# Side-chain replacements in an antibody against a Nocardioides Aha1-like protein

The target was the Activator of Hsp90 ATPase homolog 1-like protein from Nocardioides, possibly a single domain of it. The site spanned a strand near the N-terminus, a neighbouring hairpin and a helix alongside them.

Target sequence: MSAPDAPLQHAVDVACDPGRAFEVFTDLGSWWDPASTPDPEAFAGPEVVPGVDGEVVLLVGGERRPLGRVTTWEPGVRYAQTYRPHWWQPTDAHPTWLDVAFTAEGGVCLVEFRHGGWDATNLHLRERCSDWPDLLGRFARACVG

The binder was an antibody Fv with these starting sequences: VH: QVQLQESGPGLVKPSETLSLTCTVSGFSDHLLLIHWVRQAPGKGLEWLGVIFPGGVTKYNTPFTSRLTISVDTSKNQFSLKLSSVTAADTAVYYCARLSLVLGHHWGQGTLVTVSS VL: EIVLTQSPDFQSVTPKEKVTITCRASQSVDSYLHWYQQKPDQSPKLLIKHASELVSGIPSRFSGSGSGTDFTLTINSLEAEDAATYYCQQSKSFPYTFGQGTKLEIK

Predicted structure:
């Protein structure tokens, strides 16, 4: 039961401790699917500058394009960023946010992913954010090695 | 609500491969972590292995050479294959989600008998 | 591998009495020790997680305690429906392991 503007929510268990899971998650480029960009041959990354206010960028033809900005950096506990890919239209659509929590569950780490901040300016984009399950599967694989 | 259902042949001949399917329903998040556990008649529970989102598996040590756990994410179907079975592999086989945060969900179990 | 040893293997008990079952781990599992109830021909049912957290919907007569290597499941006023086999299980590290089980019967 979710309102049409509720955060997208996903949960994934990964085969590593929360510290490692955080390191892998924040090394976005190591697991991001190029097919989840408008043009996989022209796009690379994304890349995160560690720490609050760090830039999150995609490389497009070698140019750094904004994807977001880090708002929470708590290694092994929580990562958050704003999220507004540069190709989203209209250009004045408000940024959304990503929020990721890491919880130790013994031999696994539960990673709870949320994508929210939906409002009248960006709600039409919510249904286009259907790739998170596939991307989180790639993240989970990267946690092993 | 989440439901898990094991299925497969109830009888398998020695030296052949035991093959089971676990179908998961009532769950909208296809990022599933599924464990397999078995219980020989009159005996205790034995953890066999787990498959993580993304396809990574962990197997209990005695089974690393004989056990394959896999998933078809498009159908939320999980498979267990145990090769070269003997009478010692006769058991009720369960699939389960064993998340401490998201909850425990067990299938009802399916008995597999290994007999000539 | 972490070996879990339960005690007793079997106990015949009178209704309304207190029952204590122990689980000893061969090395520390911190608080990643969980208790299950299993009735004949049924799947295991989680009672207690993280050593002492009562699972929603489980009667309050069940409780758990301990950390590290020594754990206890307590049933504070046994009811007839509590006749079952009880297992401890650790999730600290792979492979996950279960205790050998404790069977409770009603006198």
């Amino acid at each position: 039961m979710s309102a049409p503007d509720a955060p997208l929510q996903h949960a994934v268990d990964v085969a590593c401790d929360p510290g490692r899971a955080f390191e892998v998650f924040t090394d976005l480029g190591s697991w991001w699917d190029p097919a989840s960009t408008p043009d996989p041959e022209a796009f690379a990354g994304p890349e995160v500058v560690p720490g609050v206010d760090g830039e999150v960028v995609l490389l497009v033809g070698g140019e750094r394009r904004p994807l977001g900005r880090v708002t929470t950096w708590e290694p092994g506990v929580r990562y958050a960023q704003t999220y507004r890919p540069h190709w989203w239209q209209p250009t004045d659509a408000h940024p959304t946010w990503l929020d990721v929590a890491f919880t130790a569950e013994g031999g696994v780490c539960l990673v709870e992913f949320r994508h929210g901040g939906w409002d009248a300016t960006n709600l039409h984009l919510r249904e286009r954010c259907s790739d998170w399950p596939d991307l989180l599967g790639r993240f989970a694989r990267a946690c092993v090695g | 609500q989440v439901q898990l259902q094991e299925s497969g042949p109830g009888l398998v001949k020695p030296s052949e491969t035991l093959s089971l399917t676990c179908t998961v329903s009532g769950f909208s998040d296809h990022l599933l972590l599924i464990h397999w556990v078995r219980q020989a008649p009159g005996k205790g529970l034995e953890w066999l292995g787990v498959i993580f989102p993304g396809g990574v598996t962990k197997y209990n040590t005695p089974f690393t050479s004989r056990l394959t756990i896999s998933v078809d994410t498009s159908k939320n179907q999980f498979s267990l294959k145990l090769s070269s079975v003997t009478a010692a592999d006769t058991a009720v086989y369960y699939c389960a989600r064993l998340s401490l945060v998201l909850g425990h969900h067990w299938g009802q179990g399916t008995l597999v008998t290994v007999s000539s | 591998e972490i070996v879990l040893t339960q005690s007793p293997d079997f106990q015949s008990v009178t209704p309304k009495e207190k029952v204590t079952i122990t689980c000893r781990a061969s090395q520390s599992v911190d608080s990643y020790l969980h208790w299950y109830q299993q009735k004949p021909d049924q799947s295991p049912k989680l009672l207690i997680k993280h050593a002492s957290e009562l699972v929603s919907g489980i009667p309050s007569r069940f409780s758990g305690s301990g950390s590290g290597t020594d754990f206890t499941l307590t049933i504070n006023s046994l009811e007839a429906e509590d006749a079952a086999t009880y297992y401890c299980q650790q999730s600290k590290s792979f492979p996950y392991t279960f205790g050998q089980g404790t069977k409770l019967e009603i006198k």

Binder residues carry H: for the heavy chain or L: for the light chain, and target residues have no prefix. Numbering is sequential along each chain. All structures and binding changes here were computed predictions, not measurements.

At the start, the heavy chain covered the strand around D13 and the helix from P133 to V144. CDR-H3 and the light chain met the hairpin from E105 to L110. Each variant was built on the best design so far, the working design, and compared with it.

## L:F94N

Bearing L:F94N, the binder was predicted to bind the target less strongly. This CDR-L3 phenylalanine had rested against V108, whereas asparagine only grazed G107. A small polar amide was probably a poor substitute for a ring covering a hydrophobic valine. L:F94 stayed.

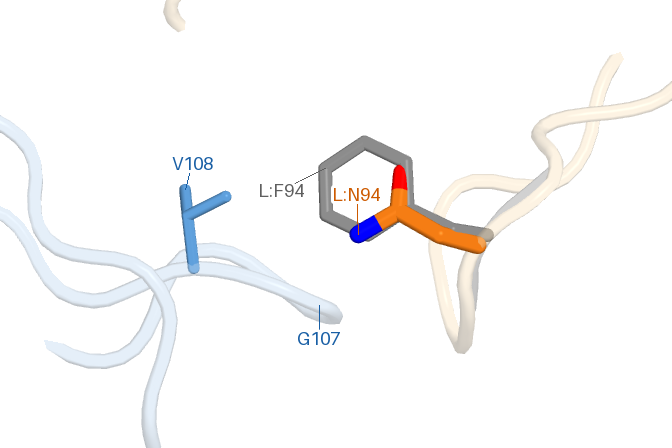
L:F94N beside G107 and V108, with the old side chain in gray, the new one in orange and target residues in blue. In every panel, a dashed line is a polar contact in that particular model; the description keeps to bonds found in a majority of the models.

## L:S91R

When L:S91R was introduced into the working design, predicted binding declined sharply. The serine, in CDR-L3, had made a backbone-to-backbone hydrogen bond with G107 in the hairpin turn. The arginine variant could not be placed reliably on the target, so its contacts were unknown. A long, charged side chain may not have fitted where the backbones came so close. Serine was kept.

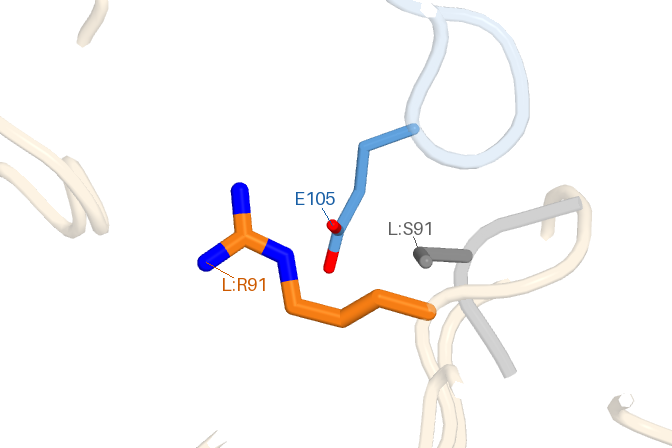
L:S91R with target residue E105.

## L:Y32N

L:Y32N likely made a far poorer binder than the working design. The CDR-L1 tyrosine had lain against E105 and G106, and with asparagine no trustworthy arrangement of the complex emerged. Glycine leaves the backbone exposed to a flat ring, and asparagine presumably offered too little surface to cover it. The replacement was dropped.

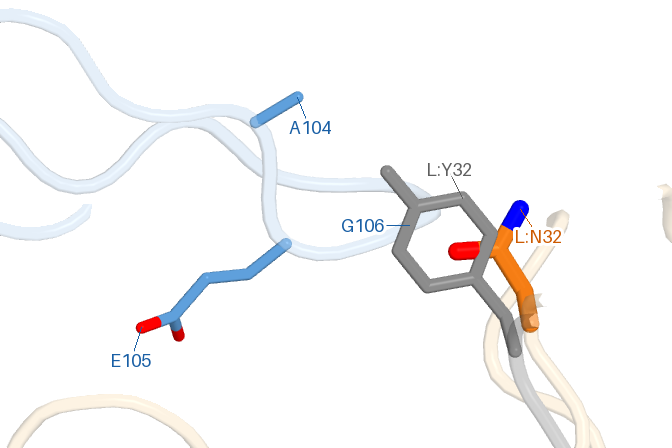
L:Y32N with target residues A104, E105 and G106.

## H:P53M

In the model, H:P53M strengthened the interface. The CDR-H2 proline had touched V12 on the strand, while methionine reached A140 on the helix. Elsewhere, H:L100 gained packing and a backbone hydrogen bond with E105, and H:V101 met T103. Contacts from H:H30 to P133 and from H:L31 to A11 were lost.

Such scattered changes suggested that the binder had settled differently, perhaps because removing proline freed the loop. This variant became the working design.

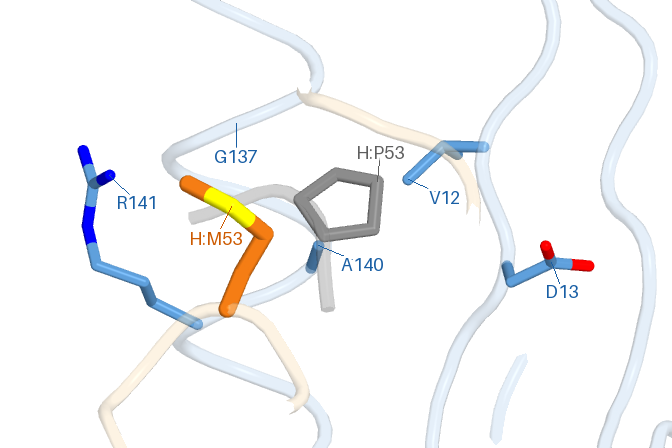
H:P53M among target residues V12, D13, G137, A140 and R141.

## H:L31F

Set against the working design, the H:L31F variant was a weaker predicted binder. The CDR-H1 leucine had bridged V12 and P133 while its backbone hydrogen-bonded to that of D13. Phenylalanine merely brushed A11 and V12, and a new contact between H:D29 and A11 did not compensate. The rigid ring was probably too bulky to settle between strand and helix, and leucine remained.

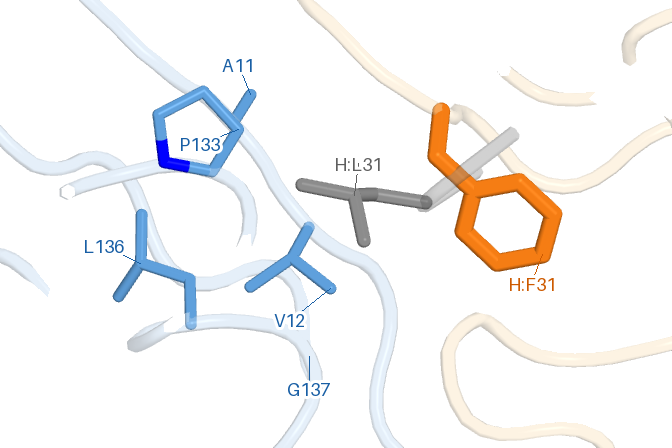
H:L31F among target residues A11, V12, P133, L136 and G137.

## H:L31N

With H:L31N, the binder was expected to bind far less strongly. Asparagine contacted A11 and V12 and hydrogen-bonded to D13, but gave up leucine's contact with P133. Although H:M53 picked up P133 and H:V56 met R141, H:L100 lost its hold on E105 and H:V101 left T103.

Together with the phenylalanine result, this suggested that the position needed both leucine's shape and its hydrophobicity. The working design was unchanged.

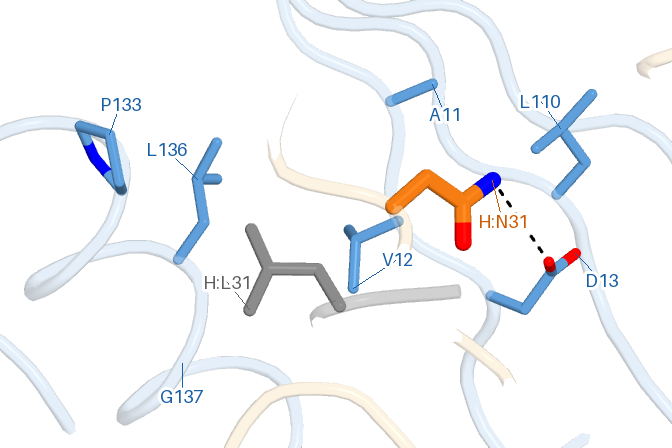
H:L31N with nearby target residues, including A11, V12, D13 and P133.

## H:M53A/L:K92N

When H:M53A/L:K92N entered the working design, computed binding improved. In CDR-H2, alanine traded methionine's packing against A140 for glancing contact with V12, G137, A140 and R141, and H:V56 came to rest on R141. In CDR-L3, asparagine kept the backbone hydrogen bond that lysine had made with G107.

The smaller alanine may have let its loop sit better against the helix, but neither replacement was tried alone, so the credit could not be assigned. Both were carried forward.

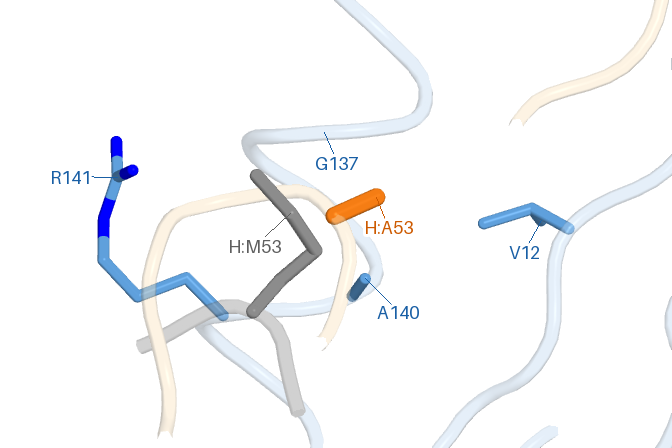
H:M53A among target residues V12, G137, A140 and R141.

## H:L33S

H:L33S likely gave a better binder than the working design. The CDR-H1 leucine had pressed against D13 and V108. Serine instead hydrogen-bonded to D13 through both backbone and side chain, and its neighbour H:L32 gained packing along A11, V12 and D13.

A small hydroxyl group suits an aspartate's carboxylate better than a hydrocarbon does, and the reduced bulk may have let the loop approach the strand. H:S33 joined the working design.

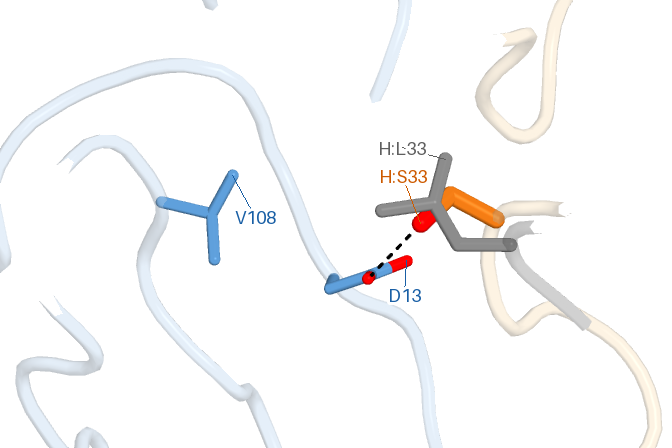
H:L33S with target residues D13 and V108.

## H:D29N

The model indicated that H:D29N left the interface about as strong as before. This CDR-H1 aspartate had only skimmed A11, and asparagine made no lasting contact with the target. Charge seemed to matter little at such a peripheral position. The working design kept aspartate.

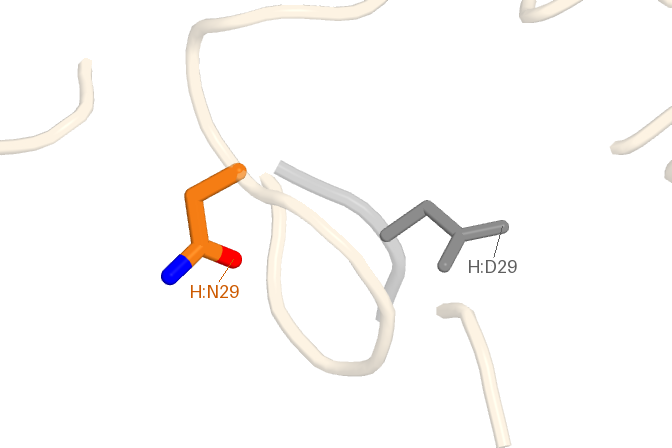
H:D29N, with the old binder laid onto the new pose and no target residue close enough to be drawn.

## L:Y32H

Compared with the working design, the L:Y32H variant was modelled as a weaker binder. Histidine kept tyrosine's contact with G106 but not with E105. The backbone hydrogen bond from L:N92 to G107 also disappeared, as did the packing of H:L32 against D13 and H:L100 against E105. The smaller, more polar ring apparently covered the turn only in part. Tyrosine stayed.

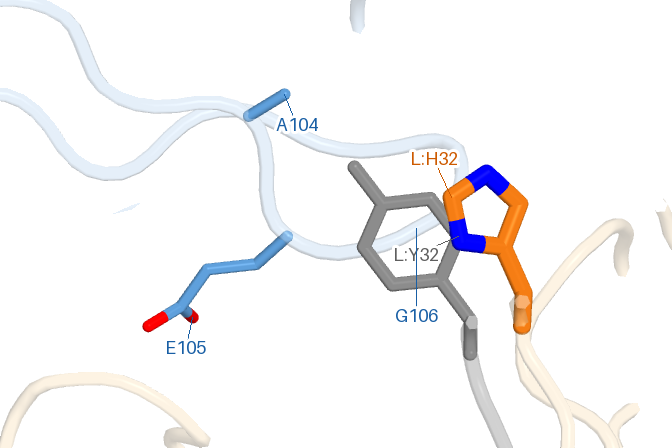
L:Y32H beside target residues A104, E105 and G106.

## H:G54L/L:Y96L

Carrying H:G54L/L:Y96L, the binder was predicted to hold the target less strongly. The CDR-H2 glycine had hydrogen-bonded through its backbone to R141. Leucine leaned on G137 and R141 without that bond, and H:V56 lost contact with R141. In CDR-L3, tyrosine had lightly touched E105 and V108, while leucine found no consistent partner.

Glycine allows backbone shapes that leucine disfavors, which could explain the lost bond, but either replacement might have caused the decline. Neither was kept.

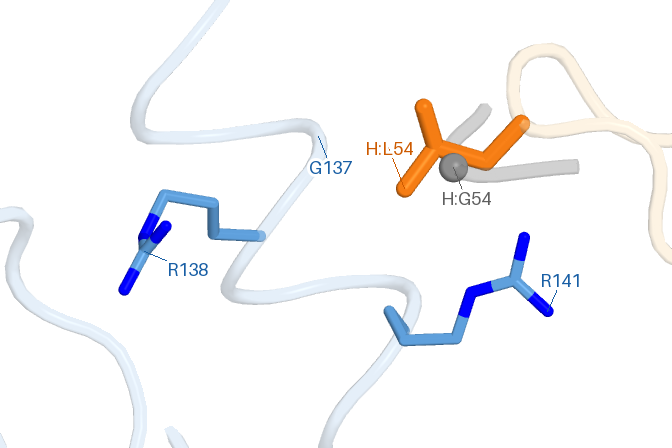
H:G54L beside target residues G137, R138 and R141.

## L:Y32F

When L:Y32F was introduced, predicted binding held steady. Phenylalanine covered E105 and G106 as tyrosine had, and also reached A104. Hydrogen bonds appeared from H:D29 to the target's H10 and from L:S91 to the E105 backbone, without a net benefit.

Across the variants at this position, the six-membered ring appeared to matter and the hydroxyl seemed dispensable. The working design retained tyrosine.

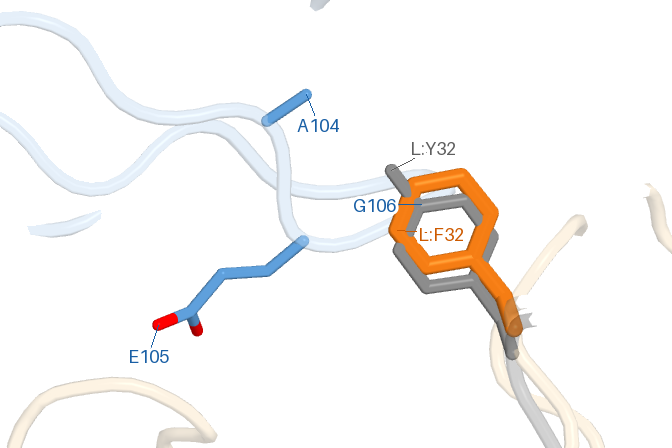
L:Y32F next to target residues A104, E105 and G106.

## H:L32I/H:S33Q

H:L32I/H:S33Q likely produced a much poorer binder than the working design. H:L32 had lain along A11, V12 and D13, but isoleucine made no stable contact. Glutamine touched D13 and still hydrogen-bonded to it, yet serine's backbone bond was gone. H:F52 also lost contact with V14.

Isoleucine's branching near the backbone, glutamine's length or both may have pushed CDR-H1 away from the strand. The pair was discarded.

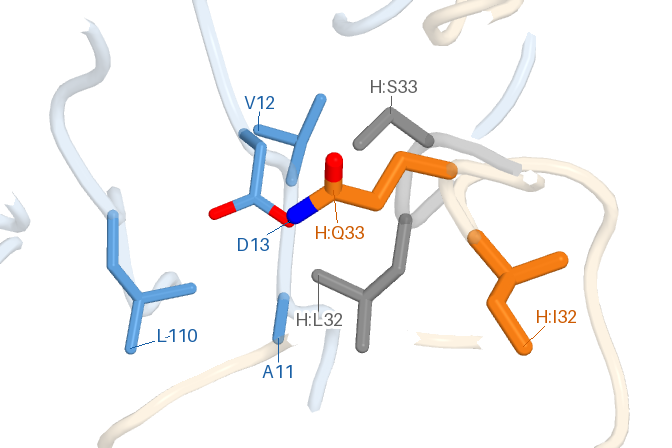
H:L32I/H:S33Q with target residues A11, V12, D13 and L110.

## L:S91T

According to the model, L:S91T left the interface intact. Threonine made the same backbone-to-backbone hydrogen bond with G107 as serine. The position seemed to have room for an extra methyl group, though it had not tolerated arginine. With no clear gain, serine stayed.

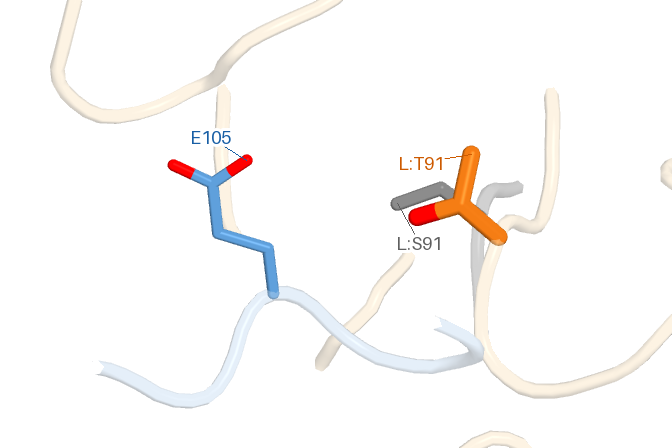
L:S91T with target residue E105.

## H:L102D

Set against the working design, the H:L102D variant was a weaker binder in the prediction. The CDR-H3 leucine had nestled against the target's L110, whereas aspartate had no persistent target contact. H:R97 gained a salt bridge with D13 and H:S33 gained packing there, but H:L32 drew away from V12 and D13, and H:L100 lost its packing against E105.

The new contacts apparently did not make up for putting a charge in place of a hydrophobic pairing. Leucine was retained.

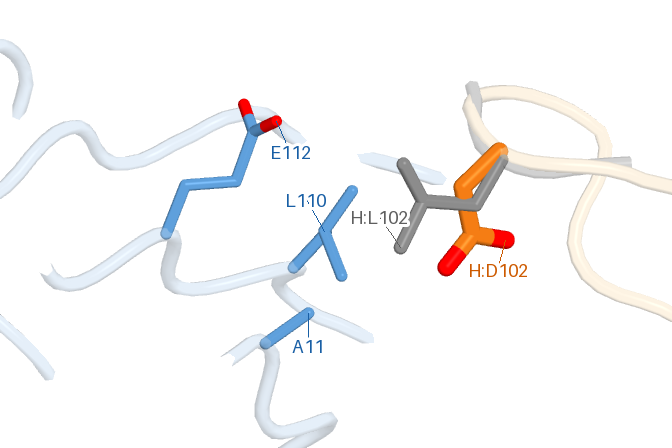
H:L102D with target residues A11, L110 and E112.

## The final design

The best design overall differed from the start by H:L33S/H:P53A/L:K92N. It was predicted to bind far better than the starting antibody, and its interface was modelled with confidence.

Final sequences: VH: QVQLQESGPGLVKPSETLSLTCTVSGFSDHLLSIHWVRQAPGKGLEWLGVIFAGGVTKYNTPFTSRLTISVDTSKNQFSLKLSSVTAADTAVYYCARLSLVLGHHWGQGTLVTVSS VL: EIVLTQSPDFQSVTPKEKVTITCRASQSVDSYLHWYQQKPDQSPKLLIKHASELVSGIPSRFSGSGSGTDFTLTINSLEAEDAATYYCQQSNSFPYTFGQGTKLEIK

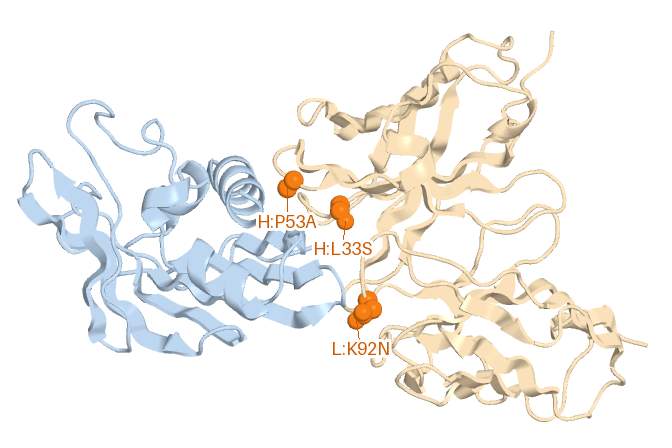
The whole final complex, with the target in pale blue, the binder in pale orange and side chains that differ from the start as orange spheres.

## What this target wants from a binder

Along the N-terminal strand, the predictions favored leucines at H:31 and H:32, with H:L31 bridging V12 to P133 and L136, followed by a small hydrogen-bonding serine at H:33 for D13. H:F52 covered D13 through A15 and V108, although it was never varied.

Against the helix, they favored a residue other than proline at H:53, with H:G54 and H:V56 engaging R141. The preferences for alanine at H:53 and glycine at H:54 rested on paired replacements, so they were less certain.

At the hairpin, they favored tyrosine or phenylalanine at L:32 over E105 and G106, phenylalanine at L:94 against V108, and hydrophobic leucine at H:102 against L110. Serine or threonine suited L:91, whose backbone joined that of L:N92 in bonding to G107. H:S99, H:L100 and H:V101, also never varied, supplied hydrogen bonds to E105.

The changes to avoid most, by these predictions, were asparagine at H:31 or L:32, arginine at L:91, and the H:L32I/H:S33Q pair. Smaller penalties came with phenylalanine at H:31, histidine at L:32, asparagine at L:94, aspartate at H:102 and the H:G54L/L:Y96L pair.